Researcher: The target is the RelE/StbE replicon stabilization toxin: MEITPLSDFQIAETQTFQKAKTKLDDKLYKKITNIAYPQLRINPFFGHNIKKLKGEFEGVYRYRFGNYRLFYTIEKEKIIVAILDIKHRQKAYD

The starting binder is an antibody Fv: VH: QVQLVQSGAEVKKPGASVKVSCKASGYTFTYHDMNWVRQAPRQGLEWMGIIDPYSGKTRYAQKFKDRVTMTRDTSTSTVYMELSSLRSEDTAVYYCARADNEDGSLKLDYWGQGTLVTVSS VL: DIVMTQTPLSLSVTPGQPASISCRSSESLLDYDGEILLYWYLHKPGQPPQLLIYLASNRASGVPDRFSGSGSGTDFTLKISRVEAEDVGVYYCMQAYQVSLTFGGGTKVEIK

Where do they meet?

Modeller: Heavy-chain loops cover target F45, F46, K52 and K54, light-chain loops reach K31 and R64, and both meet H48. Numbering is sequential along each chain, and residues without a chain label are the target's. All structures and binding changes here are computed, with no confirmation by measurement. Each mutant is compared with the template, the best design so far.

Researcher: In CDR-L1, light-chain Y32 hydrogen-bonds to K31 and lies against I35, F65 and G66, while light-chain D33 salt-bridges R64. Suppose light-chain Y32I/D33I were present. Would binding be poorer?

Modeller: Yes, far poorer, by prediction. No reliable pose emerges, but isoleucine can supply neither polar interaction, which may explain it.

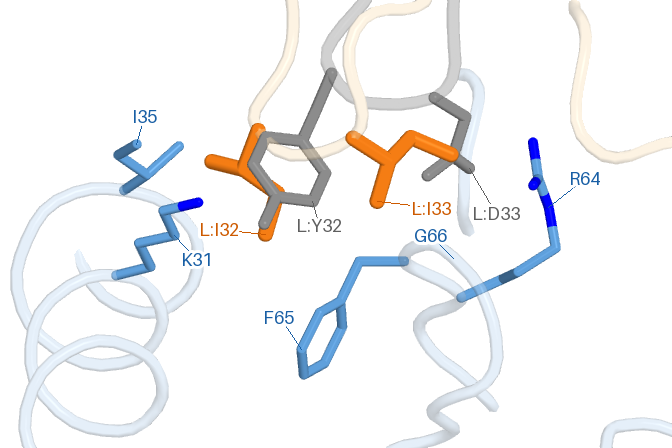
Light-chain Y32I/D33I near K31, I35 and R64, with old side chains gray, new ones orange and target residues blue. Only one of the repeated predictions is pictured each time, with dashes for its possible hydrogen bonds; the discussion ignores those that don't recur across predictions.

Researcher: Heavy-chain I50 rests on F46, and heavy-chain G104 grazes H48, R62 and R64. With heavy-chain I50M/G104D, is the binder worse than the template?

Modeller: Yes, it is predicted to bind far worse. The pose is uncertain, and this pair cannot separate the two effects.

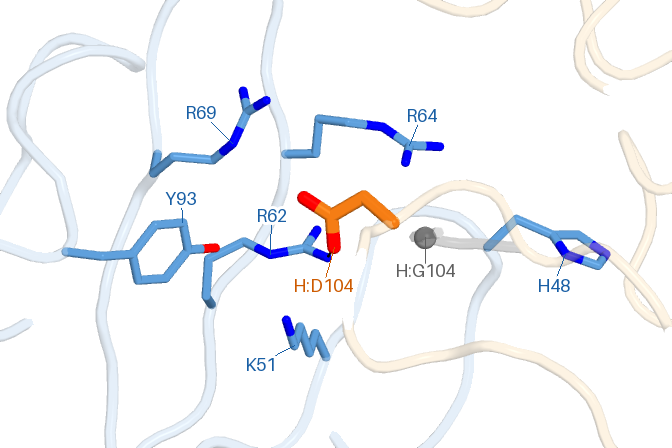
Heavy-chain G104D near H48, R62 and R64.

Researcher: Heavy-chain Y31 lies against K54, and heavy-chain Y54 against E58. Tell me plainly whether heavy-chain Y31S/Y54E helps or harms.

Modeller: It harms predicted binding. There is no dependable pose, though losing two rings and putting an acid near E58 are plausible causes.

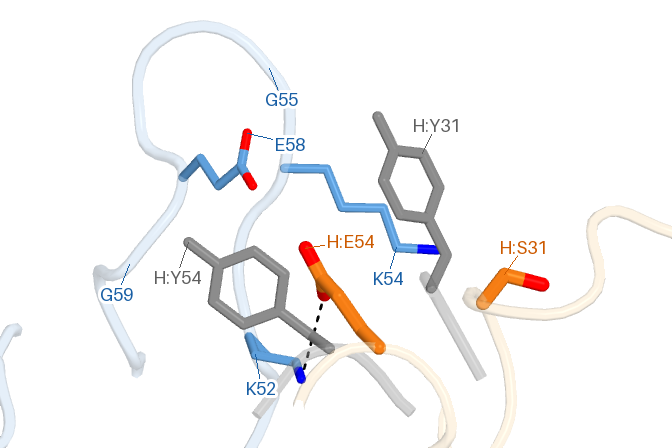
Heavy-chain Y31S/Y54E near K54 and E58.

Researcher: Heavy-chain S105, in CDR-H3, only brushes H48. What does heavy-chain S105W do to affinity?

Modeller: It raises predicted affinity, and this becomes the template. The tryptophan packs against H48 and R64, whose flat side-chain groups probably suit a broad ring.

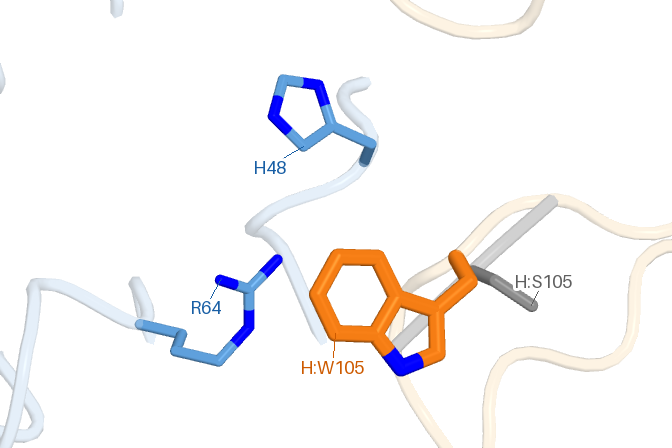
Heavy-chain S105W beside H48 and R64.

Researcher: Does heavy-chain I50M alone, at that CDR-H2 contact with F46, improve binding?

Modeller: No, modelled binding is far worse, with no trustworthy pose. Branched isoleucine may fit F46 better than the longer, more flexible methionine.

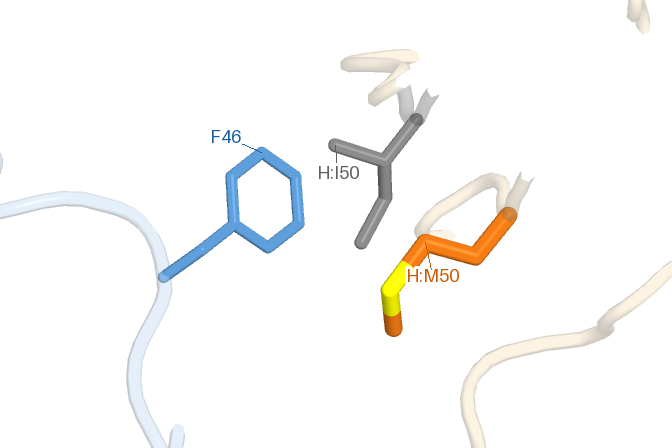
Heavy-chain I50M beside F46.

Researcher: In the same loop, heavy-chain K57 contacts F45 and heavy-chain T58 skims F46. Suppose heavy-chain K57V/T58Y were present. Would binding be poorer?

Modeller: No, it is predicted to be far better, and both mutations carry forward. Valine meets F45 and F46, while tyrosine lies against E2 and hydrogen-bonds to its backbone. The phenylalanines probably prefer a nonpolar neighbour, though either mutation could contribute.

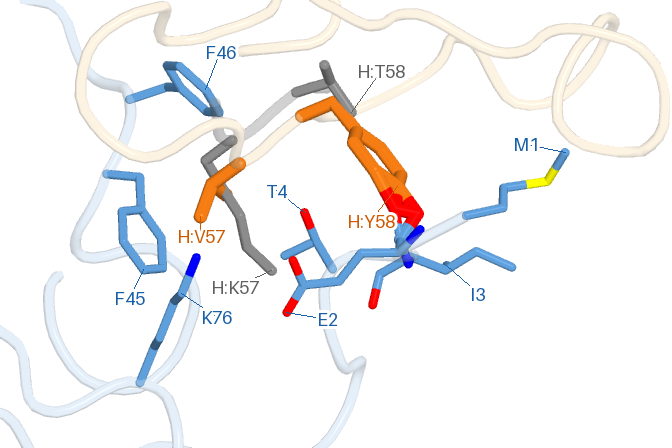
Heavy-chain K57V/T58Y near E2, F45 and F46.

Researcher: Light-chain A96, in CDR-L3, hardly reaches H48. With light-chain A96S, is the binder worse?

Modeller: No, predicted binding is about the same, so the template stays. Serine is similarly peripheral, although light-chain Y97 loses its backbone hydrogen bond to H48.

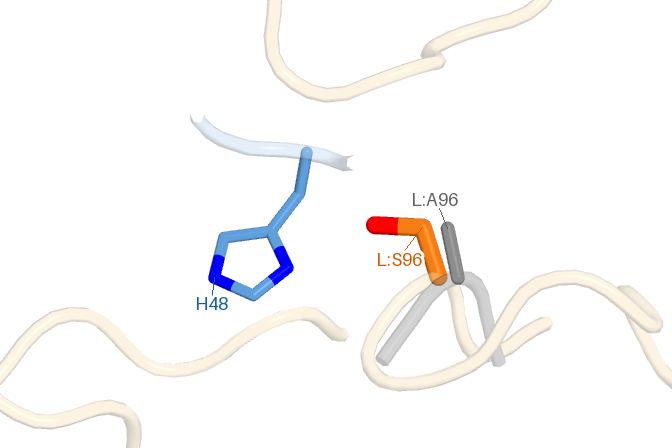
Light-chain A96S beside H48.

Researcher: The backbone of heavy-chain S55 hydrogen-bonds to K76, and heavy-chain Y58 holds E2. Does heavy-chain S55M/Y58P help or harm?

Modeller: It helps in the predictions and becomes the template. Methionine keeps the backbone bond and packs against F45, I74 and K76. Proline loses the hydrogen bond but still touches E2, now joined by heavy-chain Y60. The added packing may outweigh that loss.

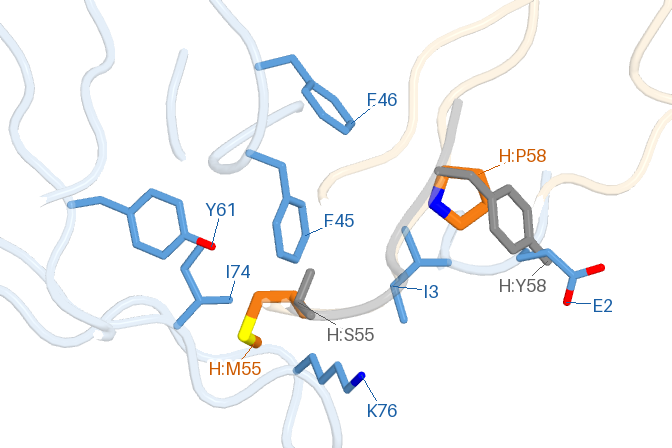
Heavy-chain S55M/Y58P near E2, F45, I74 and K76.

Researcher: Heavy-chain Y54 covers E58 and G59, and heavy-chain P58 touches E2. What does heavy-chain Y54K/P58T do to affinity?

Modeller: It sharply reduces computed affinity. Lysine salt-bridges E58 but leaves G59, and threonine scarcely reaches E2. The new charge pair apparently cannot repay the lost packing.

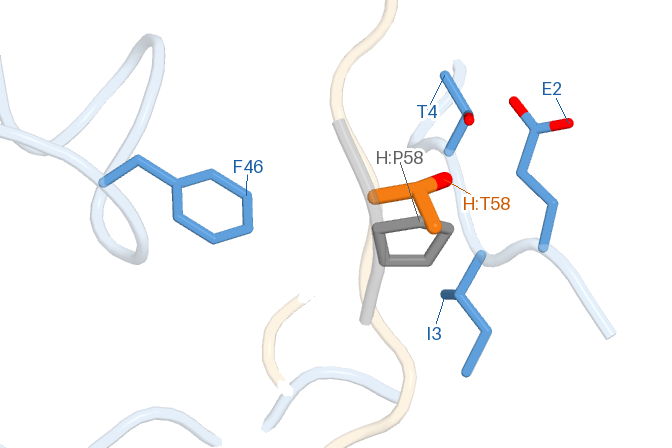
Heavy-chain P58T near E2, T4 and F46.

Researcher: Heavy-chain W105 sits against H48 and R64. Does heavy-chain W105D improve binding?

Modeller: No, predicted binding is far worse. Aspartate only grazes H48 and forms no salt bridge with R64. Although heavy-chain D103 gains one with R62, the ring's packing seems to matter more.

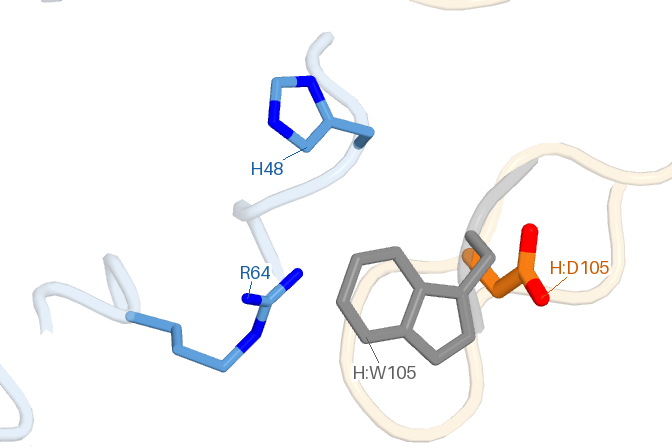
Heavy-chain W105D beside H48 and R64.

Researcher: Heavy-chain P58 contacts E2, while heavy-chain N101, in CDR-H3, touches K52 and hydrogen-bonds to its backbone. Suppose heavy-chain P58W/N101Y were present. Would binding be poorer?

Modeller: Yes, far poorer in the model. Tryptophan gains backbone hydrogen bonds with M1 and I3, but tyrosine loses hold of K52. Heavy-chain E102 also loses its K54 salt bridge, and heavy-chain W105 its H48 packing, suggesting that disturbance of CDR-H3 outweighs the gains.

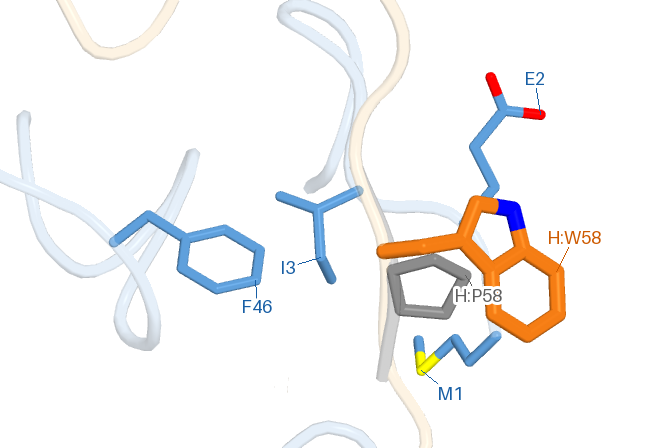
Heavy-chain P58W near M1, E2 and I3.

Researcher: Heavy-chain I51 lies at the edge of F46, and heavy-chain W105 covers H48 and R64. With heavy-chain I51M/W105S, is the binder worse?

Modeller: Yes, it is expected to bind worse. Methionine remains marginal, while serine trades the ring's packing for a backbone hydrogen bond with H48. That trade is the likelier cause, given heavy-chain S105W earlier.

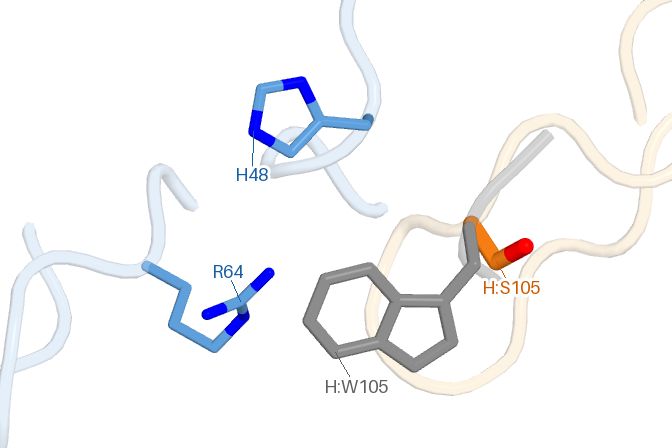
Heavy-chain W105S beside H48 and R64.

Researcher: Heavy-chain V57 nestles against I3 and F45. Tell me whether heavy-chain V57K helps or harms.

Modeller: It greatly harms predicted binding. Lysine keeps F45 but loses I3, and heavy-chain P58 and heavy-chain Y60 both leave E2. This isolates the valine's value and suggests that a long, charged side chain fits this nonpolar patch badly.

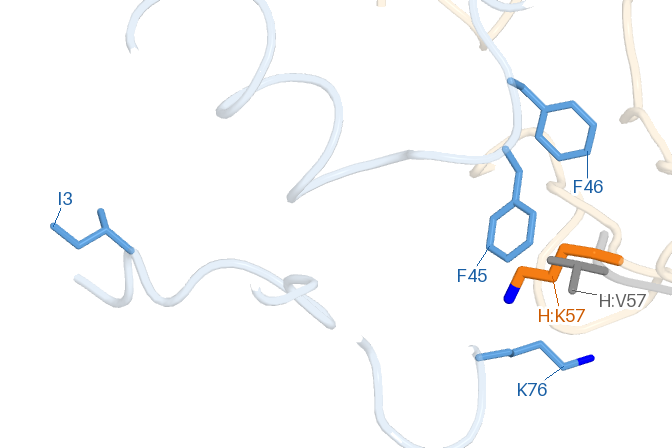
Heavy-chain V57K near I3, F45 and F46.

Researcher: Heavy-chain Y31, in CDR-H1, rests on K54, which heavy-chain E102 salt-bridges. What does heavy-chain Y31W/E102S do to affinity?

Modeller: It greatly reduces modelled affinity. Tryptophan spreads across K54, G55 and E58, and serine's backbone hydrogen-bonds to K51, but the salt bridge is gone. That loss may matter, though neither mutation appears alone.

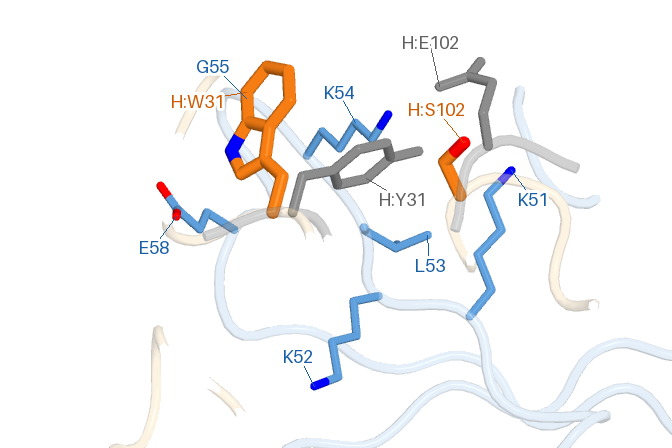
Heavy-chain Y31W/E102S near K51, K54 and E58.

Researcher: Heavy-chain I50 and light-chain V99 both press on F46. Does heavy-chain I50M/light-chain V99L improve binding?

Modeller: No, it is predicted to be far worse. Both replacements still touch F46, while contacts with E2 and I3 disappear, perhaps because longer side chains shift the fit. Methionine is already unfavourable alone, so leucine's effect is unclear.

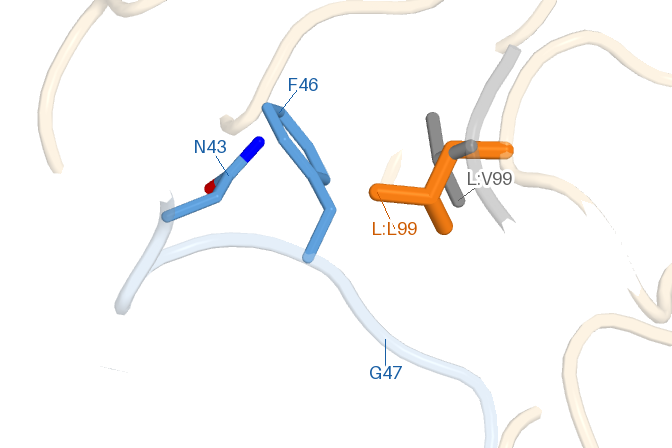
Light-chain V99L near N43, F46 and G47.

Researcher: Heavy-chain D52 touches F46, salt-bridges K52 and hydrogen-bonds to Y61. Suppose heavy-chain D52N were present. Would binding be poorer?

Modeller: Yes, poorer by prediction. Asparagine keeps the F46 and Y61 contacts but loses K52. Since the shapes are similar, the missing charge is the likely reason.

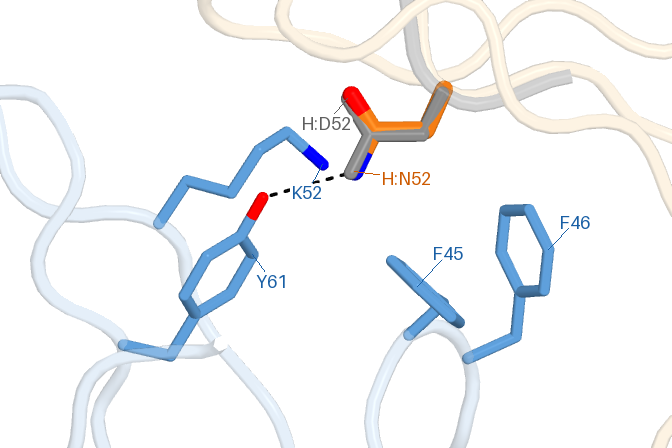
Heavy-chain D52N near F46, K52 and Y61.

Researcher: Which design ranks best overall?

Modeller: The one carrying heavy-chain S55M/K57V/T58P/S105W, which has a confidently modelled interface and is predicted to bind far better than the start: VH: QVQLVQSGAEVKKPGASVKVSCKASGYTFTYHDMNWVRQAPRQGLEWMGIIDPYMGVPRYAQKFKDRVTMTRDTSTSTVYMELSSLRSEDTAVYYCARADNEDGWLKLDYWGQGTLVTVSS VL: DIVMTQTPLSLSVTPGQPASISCRSSESLLDYDGEILLYWYLHKPGQPPQLLIYLASNRASGVPDRFSGSGSGTDFTLKISRVEAEDVGVYYCMQAYQVSLTFGGGTKVEIK

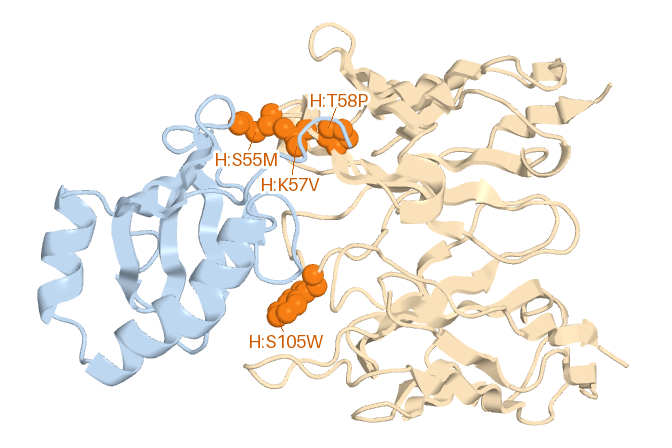
The final complex, with the target pale blue, the binder pale orange and side chains that differ from the start as orange spheres.

Researcher: What does this target want from a binder?

Modeller: The predictions favour closely fitted nonpolar side chains around I3, F45 and F46, especially heavy-chain I50 and heavy-chain V57. Heavy-chain M55 and heavy-chain P58 are favoured as a pair, reaching I74 and E2. Against H48 and R64, the preference is for a large aromatic, heavy-chain W105, and opposite K52 for an acid, heavy-chain D52.

On the weaker evidence of paired mutations, the predictions also favour keeping the tyrosines at heavy-chain 31 and 54 and light-chain 32, the asparagine at heavy-chain 101, and the acids at heavy-chain 102 and light-chain 33. They disfavour methionine at heavy-chain 50, lysine at heavy-chain 57, and swapping a well-packed ring for a charge merely because an opposite charge lies nearby.